The target is a universal stress protein from Pseudomonadota, a member of a widespread family linked to survival under stress. The sequence used here may be one domain of it.

Target sequence: MYTKILVPVDGSPTSDRAVAEAAKLAVTCSARVQLLHVLDMTAYANGFEQAAIYFDQIRPHALRAAEELLAKAQAKMAFSGVPIDTELREITGGRVANIIVERALAAGADLIVMGTHGRRGIERMLMGSDAELVARTSPVPVLLVRHPPHA

The site combines a helical surface with the loop beside it. Helices supply M41, T42, A51, A52, Y54, F55 and R59; the loops add A45, N46, G47, F48, E49, Q50 and T92; a strand contributes E90. It is largely hydrophobic, with charge at R59, E49 and E90.

The binder is a 69-residue helical minibinder.

Starting design: NRRRRIIRRLKRILRRIYKIVLRIYFELAMFKEENPGSEDNKRVDRALEILDRIFVILRRIHQILNALE

The two are predicted to dock like this:
Amino acid sequence: MYTKILVPVDGSPTSDRAVAEAAKLAVTCSARVQLLHVLDMTAYANGFEQAAIYFDQIRPHALRAAEELLAKAQAKMAFSGVPIDTELREITGGRVANIIVERALAAGADLIVMGTHGRRGIERMLMGSDAELVARTSPVPVLLVRHPPHA
Amino acid sequence: NRRRRIIRRLKRILRRIYKIVLRIYFELAMFKEENPGSEDNKRVDRALEILDRIFVILRRIHQILNALE
């Protein structure tokens, strides 16, 4: 049924649940998985630091942490036997949802599996703005996975 | 008071300008990283130098606004 599944990850419990659900589907469908992390170094800058410090000194550590995040997510799926690759996408502003849809199409994904909330997620049942926009704009099916509110 | 509110508003505007300039810097710096040897890189280097000077100015303005608050 599905052949290629794109999974945005950000290290949150909700994205970890999305990875787990995608692994189950990939096993059943004999599908491949691409894990995507979107990094925007400019999103949190408000200290008036020189850009060279951010780009030359801080960014390499952020990129390394992002690669480790992807490696950890990949390792969680490794025992499933699912073919997995990863992509780190660095952006400079804009909507993360747009990047998710763009990369899903570029990868030839026929399904997106993602969490309803990101790292700044709301603990309530409300959907995060990125998940909402992906669901509304994606040309392929989107499976939304929420963090369970109870045991 | 009114003076502090005006200064805080000016600081917010300055912060938005800083973020825009930072994003331009990042796009140019990433272009250079992705295209080593491009003939455009000399012009990119000049633009990055100009942006560095702008950052110095923005930081000085921010320091002045802090002192006035």

Its first helix does most of the work. Binder L14, R15 and Y18 meet target F48, L22 and Y25 lie against the alanines, F26 reaches M41, T42, Y54 and F55, and E33 pairs with R59. The second helix adds binder F55 against A51 and H62 against F48. Every structure and every binding effect described here is computed, not measured in a laboratory.

## Variant 1: L14V and F26T

The mutations L14V and F26T, made together in the first helix, are predicted to diminish binding strongly. In the starting design, L14 packs against target F48, and F26 fills a pocket lined by M41, T42, Y54 and F55. The model no longer places this variant reliably on the target, so no new contacts can be read. Both replacements are smaller, and threonine is also more polar, which probably costs hydrophobic packing; the pair cannot be separated. The starting design remains the best design so far.

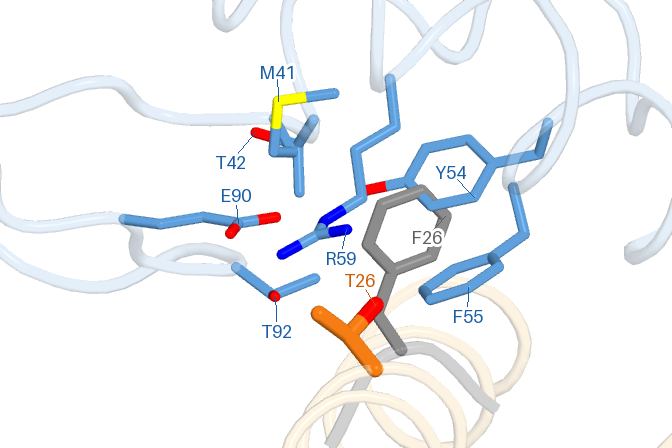
F26T with target residues M41, T42, Y54 and F55; the old side chain is gray, the new one orange and the target's residues blue. Each close-up shows one of several predicted models, with close polar atoms joined by dashes; a bond that most other predictions lack is treated as absent in the text.

## Variant 2: F26Y and E33N

F26Y and E33N are together strongly disfavored by the calculation. F26 sits among M41, T42, Y54 and F55 of the target, while E33 forms a salt bridge with target R59. Asparagine has no charge, so that salt bridge cannot form, a likely part of the loss. Tyrosine keeps the ring but adds a polar hydroxyl, and its share is unknown. With no dependable placement to inspect, the starting design is kept.

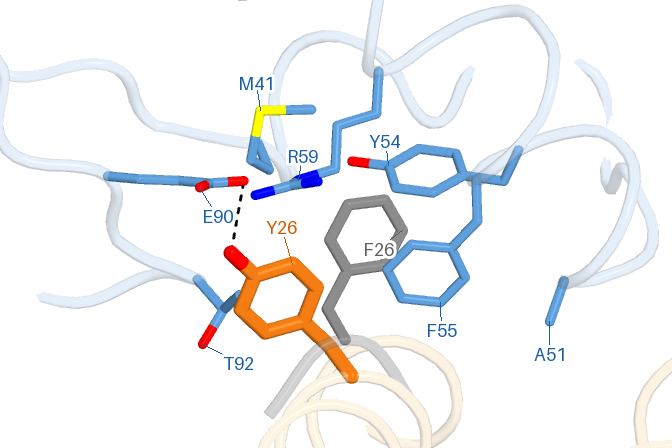
F26Y with target residues M41, A51, Y54 and F55.

## Variant 3: Y25M and F55D

This variant changes both helices, with Y25M in the first and F55D in the second, and the predicted effect is strongly negative. Y25 covers target A51 and A52, and binder F55 also rests on A51. Aspartate would put a negative charge where an aromatic ring met a small hydrophobic residue, a plausible source of trouble. Y25M may contribute too, but the modelled complex is too uncertain to show how. The best design so far is unchanged.

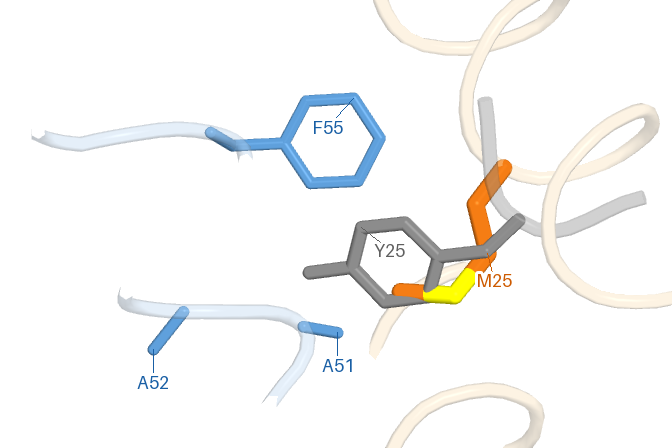
Y25M with target residues A51, A52 and F55.

## Variant 4: L22F

L22F, a single mutation in the middle of the first helix, is expected to make a much weaker binder. L22 packs on target T42 and A51. Phenylalanine is larger but still hydrophobic, so chemistry alone does not account for so large a loss, and the model offers no trustworthy pose that might. Leucine stays at position 22.

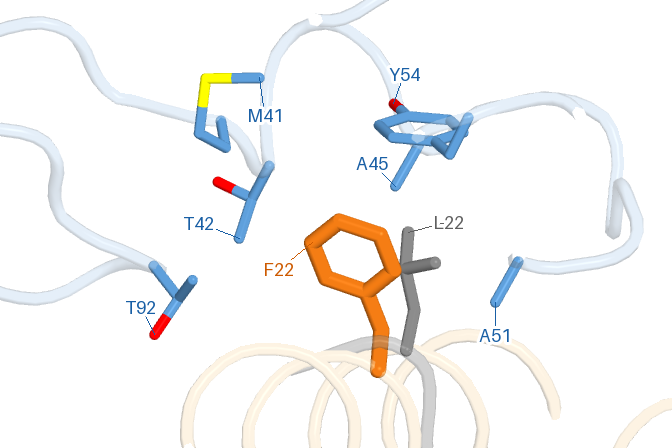
L22F with target residues T42, A45, A51 and Y54.

## Variant 5: H62Y

H62Y, in the second helix, is predicted to be tolerated, with binding about the same. H62 packs against target F48, and Y62 does likewise. Both side chains are aromatic, which may be why one can stand in for the other. With no clear gain, the mutation is not carried forward.

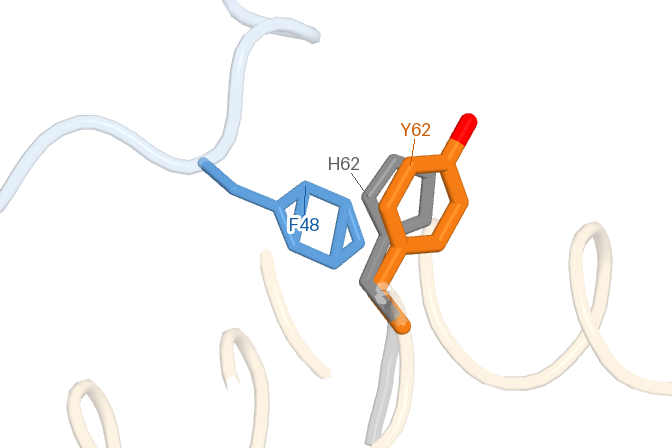
H62Y beside target residue F48.

## Variant 6: R23E and E33R

R23E and E33R each reverse a charge on the first helix, and together they are predicted to be severely damaging. R23 hydrogen-bonds to target T42 and packs on T42, T92 and G93; E33 holds target R59 through a salt bridge. An arginine at position 33 would face R59 with like charge, so repulsion probably contributes. The effect of R23E cannot be isolated, and the binder's placement is again unclear. The starting design stands.

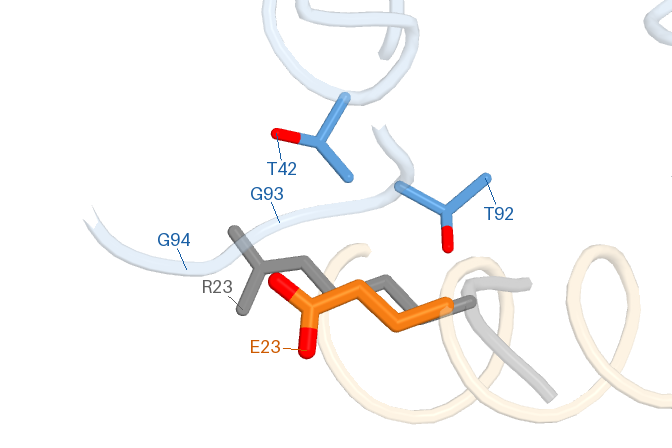
R23E with target residues T42, T92, G93 and G94.

## Variant 7: Y25E

Y25E, tested alone, is predicted to diminish binding greatly. Y25 lies over target A51 and A52. Glutamate gives up the aromatic ring and brings a negative charge to these small hydrophobic residues, which probably suits them poorly. No replacement contacts can be described with confidence. Y25 is retained.

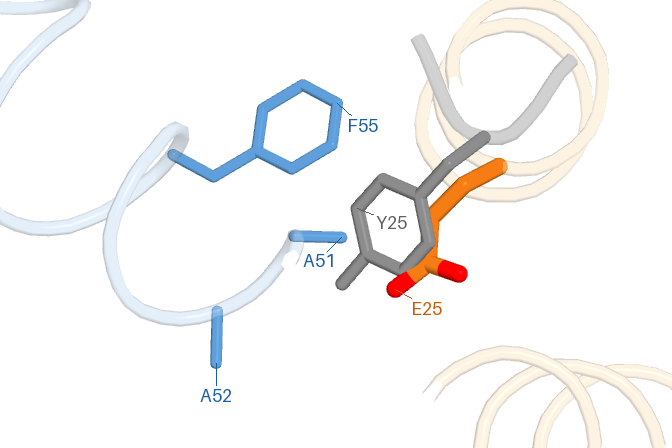
Y25E with target residues A51, A52 and F55.

## Variant 8: R59K

R59K, in the binder's second helix, is predicted to boost binding. The original arginine only grazes target F48 and E49, whereas K59 forms a salt bridge with E49. Both side chains are positively charged, so charge alone does not separate them; the gain probably reflects the better-formed pairing in the model. R59K is carried forward, making this variant the best design so far.

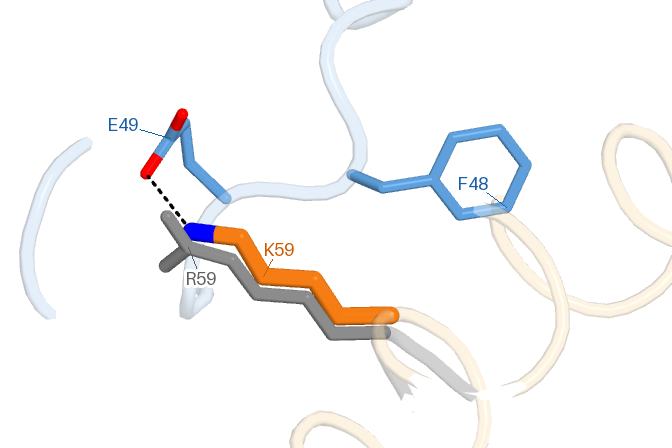
R59K with target residues F48 and E49.

## Variant 9: Y18F

Y18F, now tested alongside K59, is expected to be a far weaker binder. Y18 packs on target A45 and F48 and hydrogen-bonds to the backbone of E49. F18 touches G47, F48 and Y54 instead, and without a hydroxyl it cannot make that hydrogen bond. Binder R15 gains a hydrogen bond to the backbone of N46, but this does not rescue the prediction. The lost polar contact is the likeliest reason, and Y18 stays.

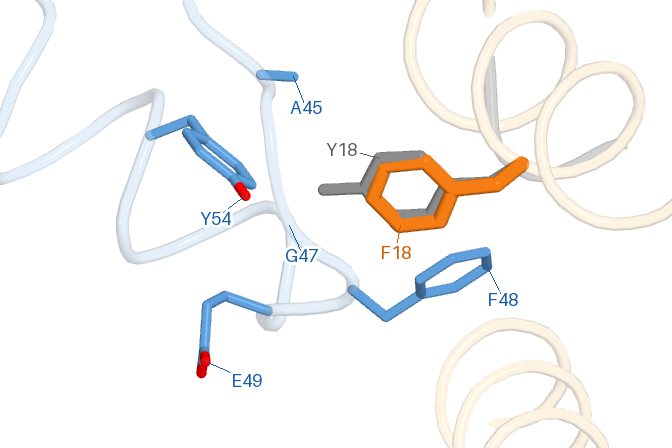
Y18F with target residues A45, G47, F48, E49 and Y54.

## Variant 10: M30Y

M30Y, near the end of the first helix, is disfavored by the calculation. M30 packs on target F55 and E90. Y30 keeps both contacts, adds T92 and hydrogen-bonds to E90, so locally it looks richer. Elsewhere, however, binder R23 and F26 both lose their packing on T42. The bulkier ring may cost more along the helix than it earns at its own position. Methionine is kept, along with K59.

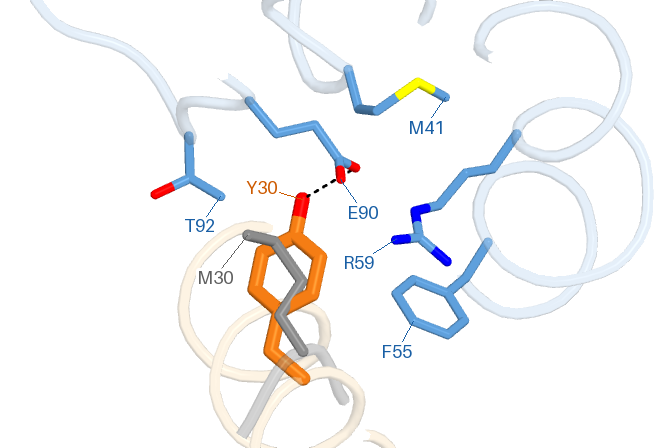
M30Y with target residues F55, E90 and T92.

## Variant 11: E33W

E33W, a single mutation, is predicted to be highly damaging. It replaces the glutamate that forms a salt bridge with target R59. Tryptophan is large and uncharged, so it cannot restore that pairing, which probably explains much of the loss. Where the new side chain would settle is not resolved with any confidence. The best design so far keeps E33.

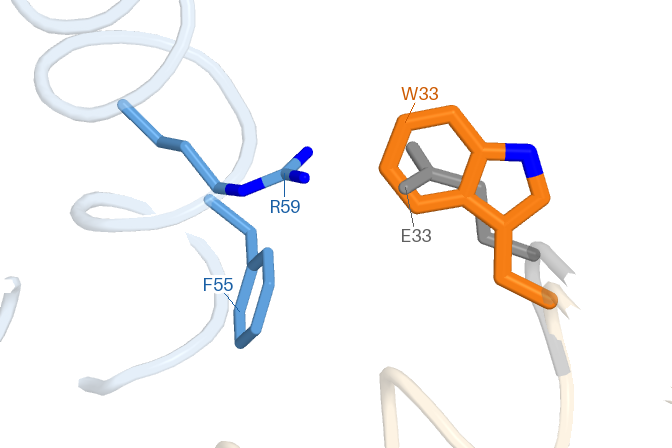
E33W with target residues F55 and R59.

## Variant 12: M30I and E34R

M30I and E34R, introduced together, are predicted to be advantageous. I30 packs on the same target residues as M30 did, F55 and E90. E34 had no steady contact with the target, while R34 comes marginally close to E90, where opposite charges may help a little. Binder R15 also gains a hydrogen bond to the backbone of N46. The two mutations are not tested apart, so the credit is shared. Both join K59 in the new best design so far.

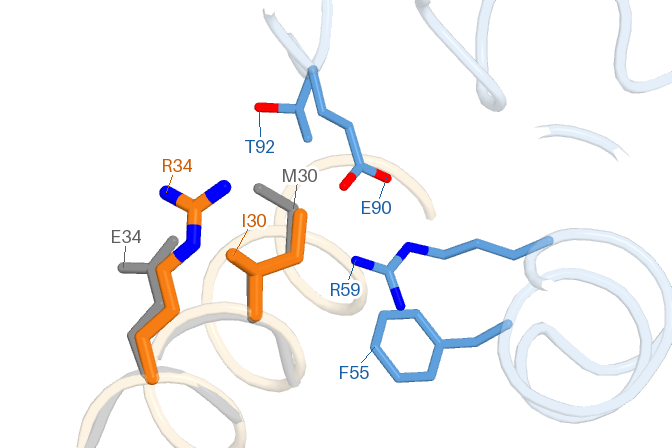
M30I and E34R with target residues F55, R59, E90 and T92.

## Variant 13: V56I

V56I, in the second helix, has a predicted effect close to neutral. V56 makes only slight contact with target Q50, and I56 does the same. The side chain is a little larger but equally hydrophobic, so little changes at this position. Binder F26 picks up packing on T92, without a clear benefit. V56 is retained.

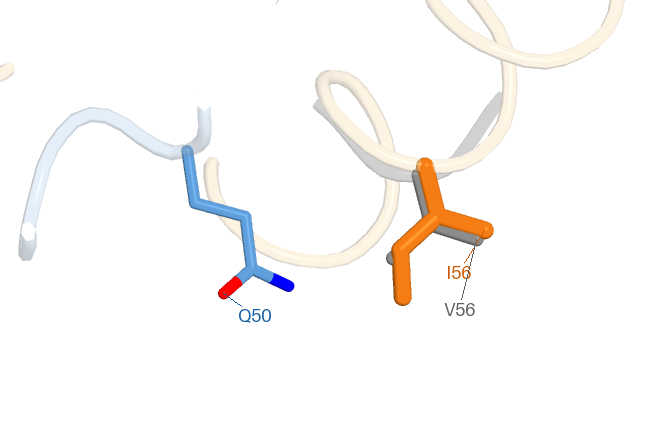
V56I beside target residue Q50.

## Variant 14: V56T

V56T is also predicted to be tolerated, leaving binding about level. Where V56 merely brushes target Q50, the polar T56 forms a hydrogen bond with it. That extra contact brings no clear predicted gain, perhaps because this position matters little to the interface. The best design so far still carries V56.

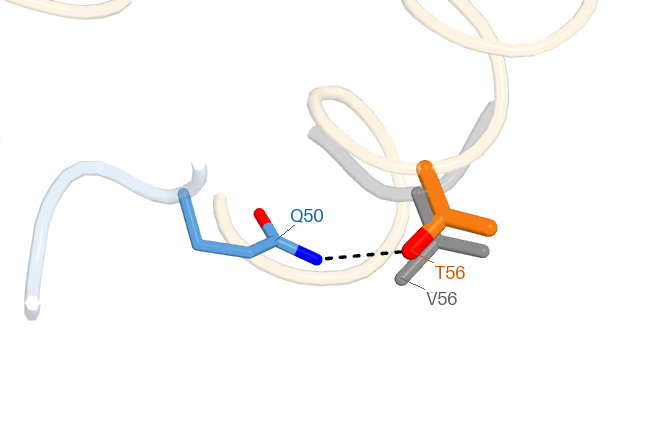
V56T beside target residue Q50.

## Variant 15: L22F

L22F returns, this time with K59, I30 and R34 in place, and is now favored by the calculation. L22 packs on target T42 and A51; F22 keeps both and reaches A45 and Y54 as well. The larger aromatic side chain probably gains from this wider hydrophobic contact. The same mutation is strongly unfavorable in the starting design, and the contacts do not show which later change makes the difference. F22 is carried forward in a new best design so far.

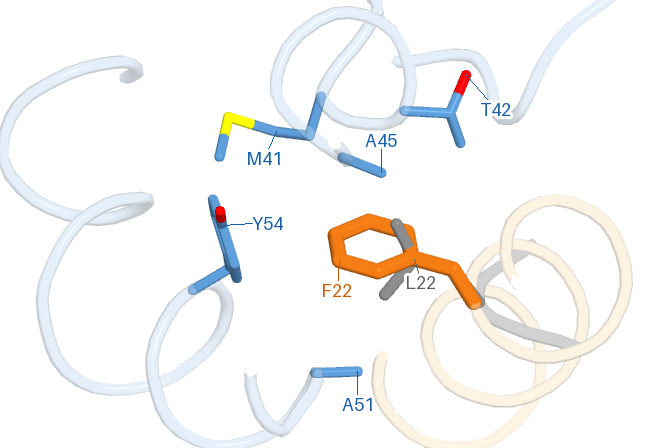
L22F with target residues T42, A45, A51 and Y54.

## Variant 16: Y18F

Y18F is tried again, now beside F22, and is once more predicted to diminish binding. F18 keeps the packing on target A45 and F48 and adds contact with E49, but the hydrogen bond to the backbone of E49 is gone. As before, the missing hydroxyl is the simplest explanation. Y18 remains.

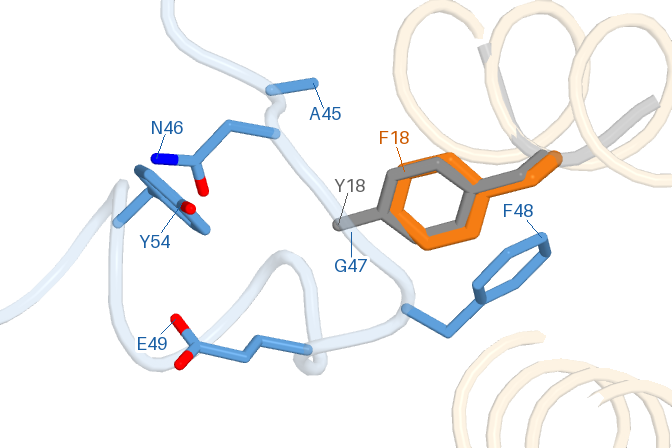
Y18F with target residues A45, F48, E49 and Y54.

## Variant 17: K19V

K19V, on the first helix, is expected to bind about as well as the best design so far. K19 has only a faint contact with target A45, and V19 has no steady contact at all. With so little at stake here, a near-neutral prediction is unsurprising. The mutation is not adopted.

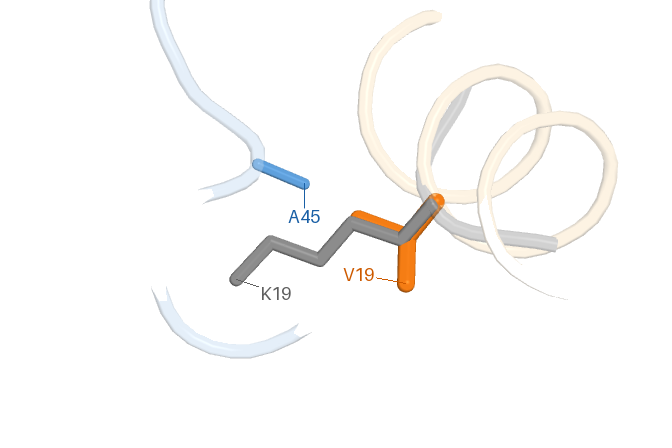
K19V beside target residue A45.

## The final design

The overall best is the variant that carries L22F, M30I, E34R and R59K. It is predicted to bind far better than the starting design, and its modelled interface is confident.

Final design: NRRRRIIRRLKRILRRIYKIVFRIYFELAIFKERNPGSEDNKRVDRALEILDRIFVILKRIHQILNALE

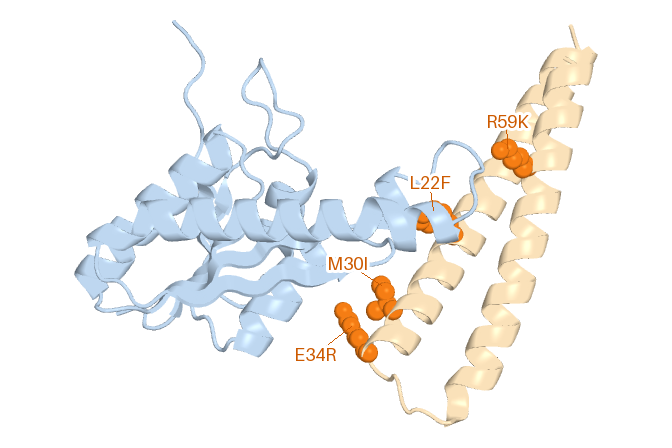
The whole final complex, with the target in pale blue, the binder in pale orange and the side chains that differ from the start as orange spheres.

## What this target wants from a binder

The predictions favor a first helix that presents a hydrophobic and aromatic face with a few well-placed polar groups. Y18 should stay tyrosine: it packs on A45 and F48 and bonds to the backbone of E49, and phenylalanine loses in both backgrounds tried. Y25 belongs over A51 and A52, where glutamate alone is damaging. Position 22 can hold phenylalanine against T42, A45, A51 and Y54, but only in the later background; in the starting design, leucine is the better choice.

Position 33 calls for a negative charge to pair with target R59. Tryptophan alone fails there, and asparagine and arginine fail in company with other mutations. On the second helix, K59 is favored for its salt bridge with E49. At position 30, isoleucine does well together with R34, while tyrosine is disfavored despite its added contacts.

Some lessons are less certain. L14, R23, F26 and binder F55 all appear to matter, but their replacements were tested only in pairs, so keeping them is a cautious choice. Positions 19 and 56 look permissive, and 62 accepts histidine or tyrosine against F48.

Above all, the predictions warn against placing charge on the alanine surface, giving up the partner of R59, or judging a mutation by its number of new contacts. Whether any of these designs truly binds remains unknown.